Scientist: The target is an FxDxF family PEP-CTERM protein from Chitinibacteraceae.

Target sequence: MKLVQTLIASVVLSVAAVSAQAQVYSWGQHGPLESKSALVNGSFTDYFNFSLSATSNISGLLTSVTIPTFVSLESAAVTLYKGAVDNNGNVQAGSTSVGSFALGDLKAKSFSSLGSGSYFYKVSGVTNGSLGGSYTLSSSANVAPVPEPETYALMGLGLVGLLAARRRKAK

Starting minibinder: DEYYIKFSLYERNGVRAIEILLVRKKDNEIVAMVKIFFIGKTIYVFLDDDGDNEFTLFEFKIQ

Modelled complex:
Amino acid sequence: MKLVQTLIASVVLSVAAVSAQAQVYSWGQHGPLESKSALVNGSFTDYFNFSLSATSNISGLLTSVTIPTFVSLESAAVTLYKGAVDNNGNVQAGSTSVGSFALGDLKAKSFSSLGSGSYFYKVSGVTNGSLGGSYTLSSSANVAPVPEPETYALMGLGLVGLLAARRRKAK
Amino acid sequence: DEYYIKFSLYERNGVRAIEILLVRKKDNEIVAMVKIFFIGKTIYVFLDDDGDNEFTLFEFKIQ
Repeated sequence: MKLVQTLIASVVLSVAAVSAQAQVYSWGQHGPLESKSALVNGSFTDYFNFSLSATSNISGLLTSVTIPTFVSLESAAVTLYKGAVDNNGNVQAGSTSVGSFALGDLKAKSFSSLGSGSYFYKVSGVTNGSLGGSYTLSSSANVAPVPEPETYALMGLGLVGLLAARRRKAK
Repeated sequence: DEYYIKFSLYERNGVRAIEILLVRKKDNEIVAMVKIFFIGKTIYVFLDDDGDNEFTLFEFKIQ
């Protein structure tokens, strides 16, 4: 009886340890705006690879929202590196920090005149919600925009307009 | 000014979420954001309507 329960607990721990591995996202060549929202658990580390084809200015921002009890970050921070990370989360030797910013900074962090090459963001933090936490990483660059589907634009503009009108009445 | 939308769907642990970014083309500045979370029978909508990264929360119950 106890031995079987010990084996089951060991399997659950092993699965949890595997699922705790870093998530590695790739944006490829950085467009005018890259954005990723994620739901995370426990202590987390995620990576976002990208490249710059020419000297660029980059602005990065980390935001989160809290749903009391359910979705909350205790802390989170982002560091921009010049370098690369592989799909297993192994950082290339010689990667160097460019700078950092954290959750709670309401303005984007600017990085001026970044040369061409490989870069990544490292996002790390701790959740304290019963369903984990949420973040959005946004990164803008002075490059040509990519067209978006028109249908989603119409739905998004309609929703933002409606909610903004509700907000103004509340003030 | 001209704008475009970035749209995201994601889900984990029984939480479904939608994010909508309104972006100004000329400088790629996020001028508004909506985040929508579906948890049980409640919808949580976060609005940043002026791009200052401060959100107003609206709650809606689905009967």

Colleague: All structures and outcomes here are computed, and none is measured.

Scientist: How does the binder fare with Ile5Val+Tyr10Glu+Phe46Leu+Asn53Glu?

Colleague: It is predicted to bind far worse, with no reliable pose. In the parent, our best design so far, Tyr10 covers target Ser37 to Leu39, Phe46 covers target Val65 to Ile67, and Asn53 hydrogen-bonds to the target's Leu106 backbone. Losing two rings and adding charges could each hurt.

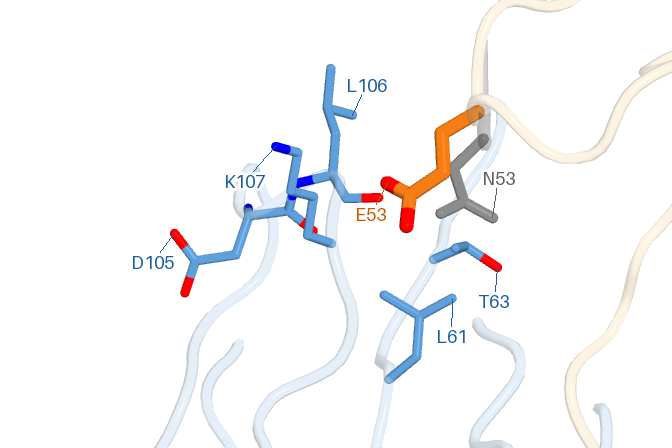
Asn53Glu on the parent's pose near target Thr63 and Leu106, with the old side chain gray, the new orange and the target blue. Dashes in these pictures mark polar contacts in a single prediction; only those that persist from model to model count as bonds in the text.

Scientist: What about Leu21Arg+Asn28Phe+Leu47Ile+Asp49Gln?

Colleague: That is predicted to be very damaging and leaves the placement uncertain. Binder Asn28 rests on target Pro32, Leu21 grazes target Ser35, and the other two make no lasting contact, so the contacts explain little.

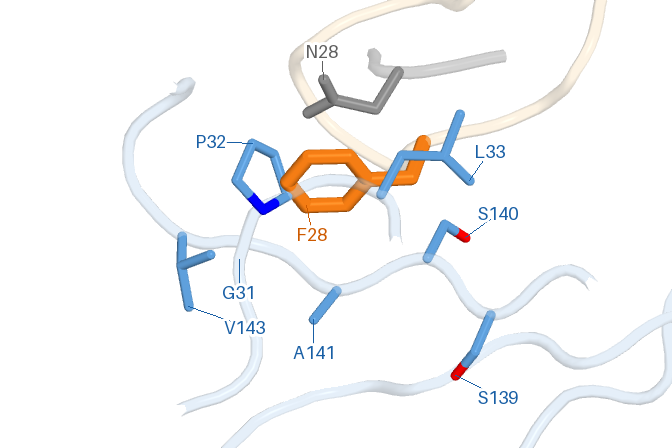
Asn28Phe on the parent's pose near target Pro32 and Leu33.

Scientist: And Tyr4Lys+Ile39Glu+Tyr44Ile+Glu54Arg?

Colleague: Affinity is expected to fall sharply, and no clear pose emerges. Binder Ile39 normally nestles against target Ile67, Phe70 and Leu131, with Tyr44 also on Ile67. A carboxylate in that greasy patch is a plausible cause, though it isn't tested alone.

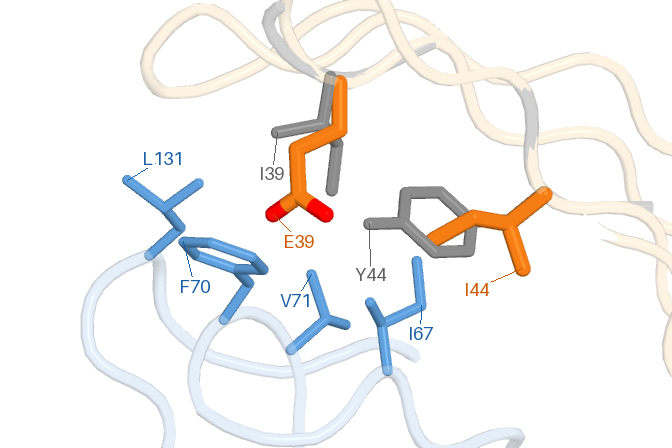
Ile39Glu+Tyr44Ile on the parent's pose near target Ile67, Phe70 and Leu131.

Scientist: What does Tyr10Leu+Glu19Arg+Val45Ile+Glu54Asp do?

Colleague: It underperforms badly in silico, without a dependable pose. The parent's Glu19 hydrogen-bonds to target Ser37 and Thr136. Arginine cannot accept bonds from those hydroxyls, and leucine lacks Tyr10's broad face, so either may contribute.

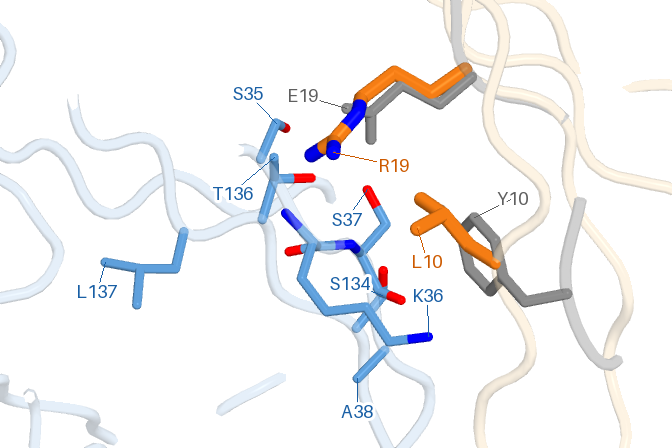
Glu19Arg+Tyr10Leu on the parent's pose near target Ser37, Ala38 and Thr136.

Scientist: Suppose the mutant is Phe37Leu+Asn53Tyr.

Colleague: Predicted binding weakens greatly, and the docking becomes unclear. Binder Phe37 spans target Val65, Ile67 and Ser134, which leucine may be too small to do. Tyrosine also removes the amide that bonds to the target's Leu106 backbone.

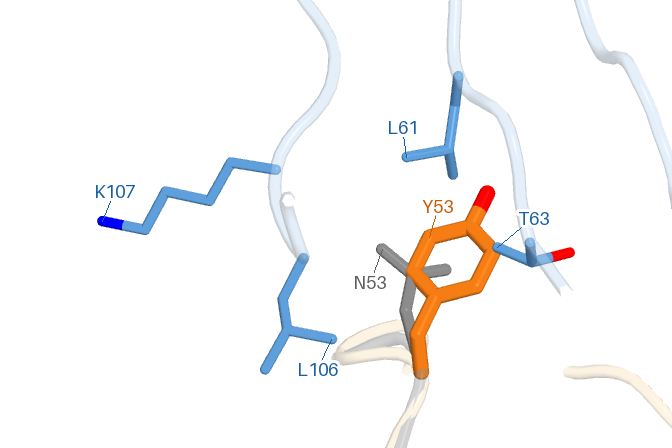
Asn53Tyr on the parent's pose near target Thr63 and Leu106.

Scientist: How about Tyr10Leu+Lys35Phe+Tyr44Met+Leu47Tyr?

Colleague: It is predicted to bind worse, with an unsettled pose. Binder Lys35 lays its chain on target Val65 and hydrogen-bonds to target Thr136, a bond phenylalanine cannot make. Two interface tyrosines go as well.

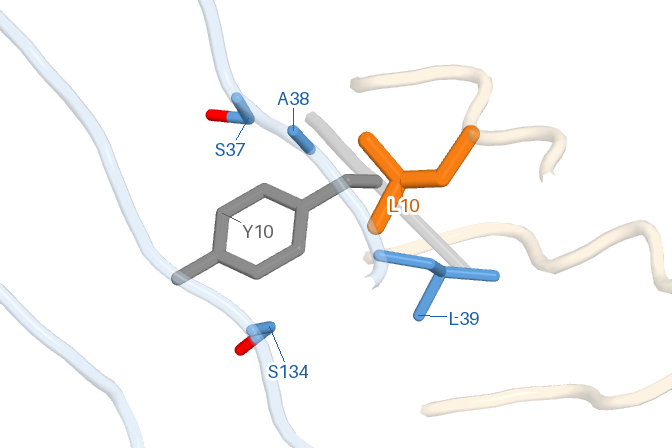
Tyr10Leu near target Ser37, Ala38 and Leu39.

Scientist: And Ile5Trp+Lys35Leu?

Colleague: This is expected to reduce affinity greatly, and no trustworthy pose remains. Leucine loses the amine that reaches target Thr136. Binder Ile5 has no regular target contact, but tryptophan there might disturb the fold.

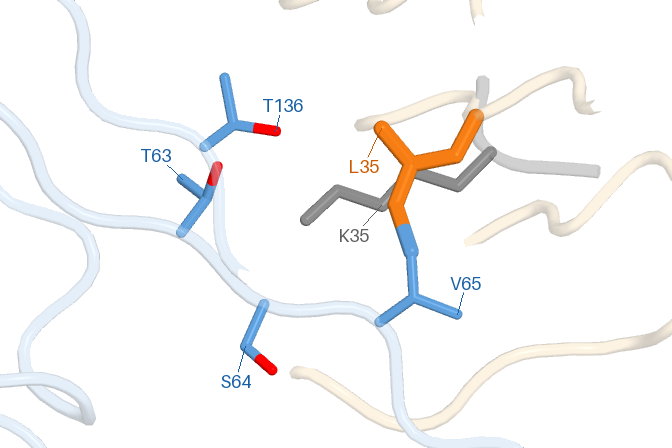
Lys35Leu near target Val65 and Thr136.

Scientist: What happens with Ile5Leu+Asn13Gly+Ile30Val+Leu47Ile?

Colleague: The mutant underperforms in silico. Gly13 gives up a hydrogen bond to target Asn41, and as the binder shifts, both Val30 and Lys6 lose touch with target Leu33. Those losses may account for it.

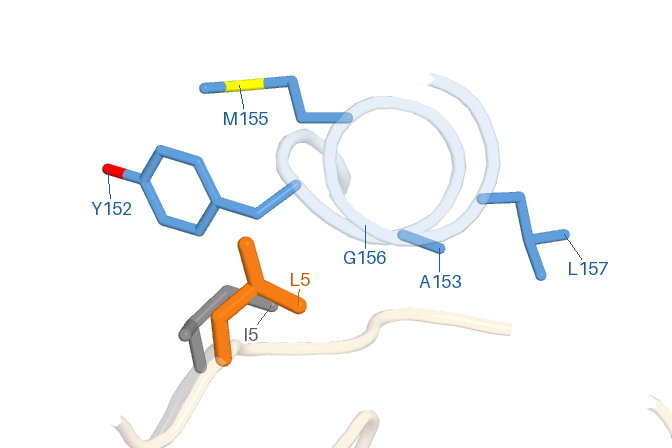
Ile5Leu with target Tyr152, Met155 and Leu157.

Scientist: What about Arg12Ala+Glu19Lys?

Colleague: It is predicted to be highly damaging, with no credible pose. Binder Arg12 lies along target Leu39 and bonds to its backbone, which alanine's methyl cannot do. Lysine again reverses the charge facing target Ser37 and Thr136.

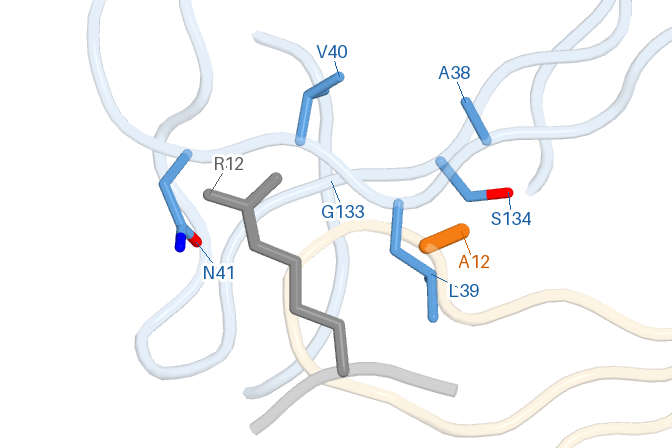
Arg12Ala on the parent's pose near target Leu39 and Asn41.

Scientist: And Val15Thr+Glu19Asp+Lys35Arg+Asp48Ser?

Colleague: It is predicted to bind far worse, and its position is unresolved. Threonine puts a hydroxyl where binder Val15 meets target Leu39 and Leu131, while both of the binder's hydrogen-bond partners for target Thr136 change shape. No single replacement can be blamed.

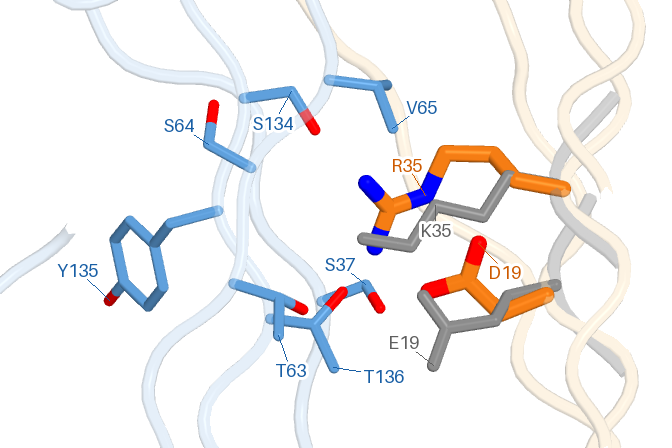
Lys35Arg+Glu19Asp on the parent's pose near target Ser37, Val65 and Thr136.

Scientist: How does Asp49Asn+Glu54Lys fare?

Colleague: It is predicted to be advantageous and becomes the parent. Lys54 leans on target Leu106 as glutamate did, Asn49 stays off the target, and the pose moves, taking binder Lys6 off target Leu33. The contacts don't explain the gain, though less repulsion in this acidic stretch of the binder might.

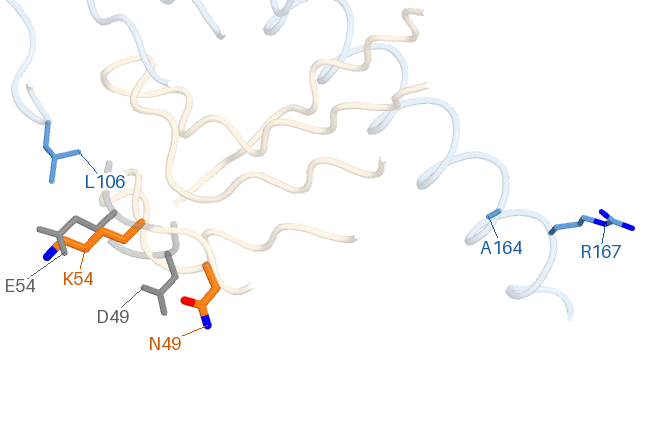
Glu54Lys+Asp49Asn with target Leu106, Ala164 and Arg167.

Scientist: What does Glu19Asp+Asp50His do?

Colleague: It is expected to enhance affinity greatly, so both replacements carry forward. Asp19 keeps the hydrogen bond to target Ser37, binder Lys35 gains one to the same serine, and His50 shows no stable contact here. The shorter acid may make room for lysine, but Glu19Asp also appeared in a much poorer mutant, so context matters and the credit stays with the pair.

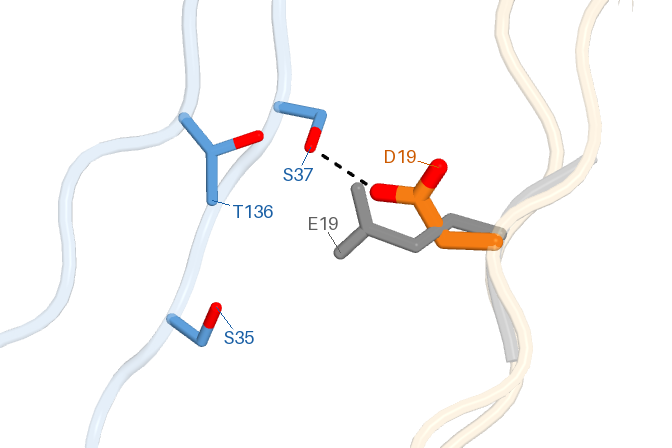
Glu19Asp near target Ser35, Ser37 and Thr136.

Scientist: And Tyr10Val+Val23Trp?

Colleague: That is predicted to weaken binding greatly. Val10 still meets target Ala38 and Leu39 but no longer Ser37, while Trp23 stays on target Leu33. The binder shifts, losing Lys35's bond to target Ser37 and Phe46's contact with target Thr66. New contacts from binder Ala17 and Asp19 apparently don't compensate.

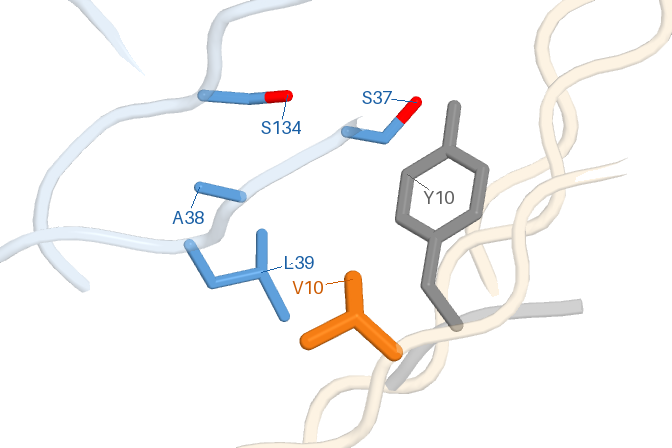
Tyr10Val near target Ser37, Ala38 and Leu39.

Scientist: What about Arg12Trp+Lys35Trp?

Colleague: It underperforms severely in silico and finds no convincing pose. The parent's Arg12 bonds to the target's Leu39 backbone, and its Lys35 to target Ser37 and Thr136. Rigid rings probably cannot reproduce the reach of these flexible donors.

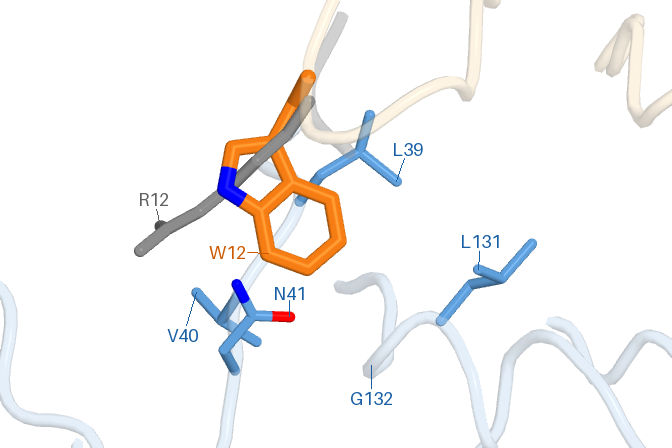
Arg12Trp on the parent's pose near target Leu39 and Asn41.

Scientist: Suppose we take Tyr10Phe+Ile30Glu+Lys54Val+Phe55Leu.

Colleague: Expected affinity drops steeply, and the pose is doubtful. Glutamate puts a charge where binder Ile30 meets target Leu33, and leucine replaces the ring on target Val65. Phe10 loses only a hydroxyl, whose importance this mutant cannot isolate.

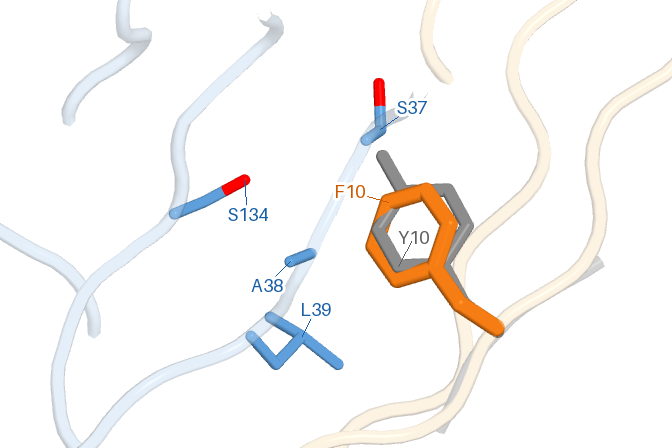
Tyr10Phe on the parent's pose near target Ser37, Ala38 and Leu39.

Scientist: How about Ile30Val+Asp48Gly+Phe55Trp+Leu57Glu?

Colleague: It outperforms the parent in silico and takes its place. Where Phe55 touched only target Val65, Trp55 also covers Thr63 and Leu106 and bonds to the Ser64 backbone, a likely benefit of its larger ring and NH group. Val30 moves from target Leu33 to Leu61, while Gly48 and Glu57 only brush the target. In the shifted pose, binder Lys6, Asp19 and Asp27 gain bonds to target Ser35, Thr136 and Asn142 respectively, although Lys35, Phe46 and Asn53 each give up a contact. All four replacements share the credit.

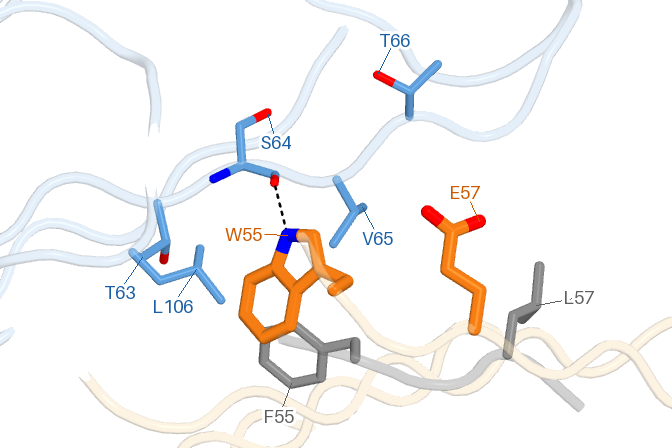
Phe55Trp+Leu57Glu near target Thr63, Ser64, Val65, Thr66 and Leu106.

Scientist: And Asp19Asn+Phe37Asn+Phe46Leu+Trp55Phe?

Colleague: It is predicted to bind much worse and cannot be placed reliably. All three binder rings around target Val65 shrink or disappear, Trp55's backbone bond becomes impossible, and the group facing target Ser37 and Thr136 loses its charge. Any of these could matter.

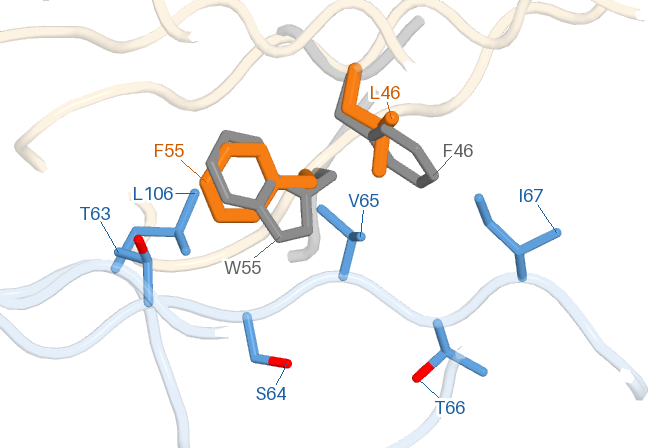
Trp55Phe+Phe46Leu on the parent's pose near target Ser64, Val65 and Ile67.

Scientist: What about Val30Leu+Lys35Met+Trp55Asp+Glu57Pro?

Colleague: This is predicted to be very damaging. Asp55 loses all of tryptophan's contacts, Met35 keeps target Val65 but cannot bond to Thr136, and Leu30 leaves target Leu61 to graze Leu33. Pro57 hardly meets the target. The binder shifts, and its Lys6 and Asp19 lose bonds too, suggesting that packing and polar contacts support each other.

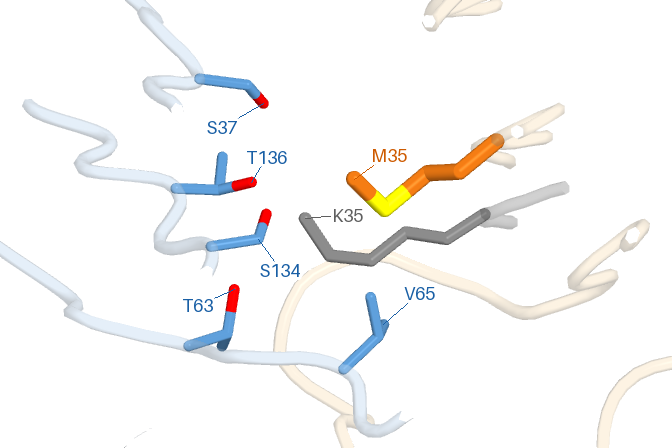
Lys35Met near target Val65 and Thr136.

Scientist: Which design is best overall?

Colleague: The one combining Glu19Asp+Ile30Val+Asp48Gly+Asp49Asn+Asp50His+Glu54Lys+Phe55Trp+Leu57Glu, predicted to bind far better than the start.

Final sequence: DEYYIKFSLYERNGVRAIDILLVRKKDNEVVAMVKIFFIGKTIYVFLGNHGDNKWTEFEFKIQ

Its interface is confidently modelled. In this final model, binder His50 also rests on target Lys107 and Ala108, binder Gly51 and Asp52 make backbone bonds with target Leu106, and binder Asn28 bonds to target Ser140 through Asn142.

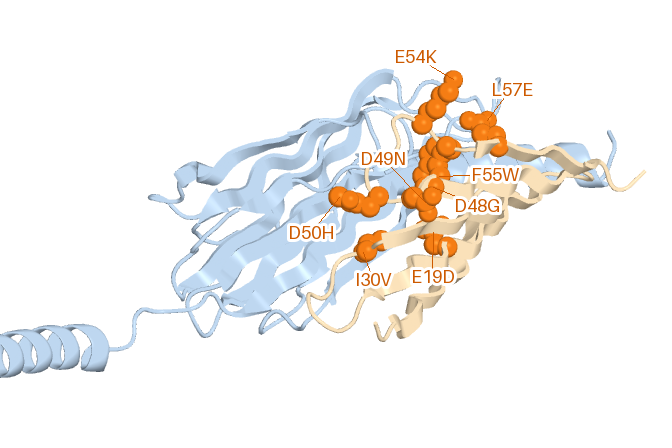
The final complex, with the target pale blue, the binder pale orange and side chains that differ from the start as orange spheres.

Scientist: So what does this target want from a binder?

Colleague: The predictions favor broad nonpolar cover around a polar center. Binder Phe37, Ile39, Tyr44 and Phe46 cover the target patch of Val65, Ile67 and Phe70, while Trp55 extends to target Leu106 and bonds to the Ser64 backbone. Binder Tyr10, Arg12 and Val15 enclose target Leu39, with arginine bonding to its backbone. In the center, target Ser37 and Thr136 suit a short acid at binder position 19, with lysine at 35 also reaching Thr136.

They also favor a less acidic binder stretch from 48 to 54, for uncertain reasons. They disfavor smaller side chains in place of the interface rings, charges against nonpolar patches, a positive residue at 19, and replacing Arg12 or Lys35. Since every mutant combines replacements, these preferences remain inferences.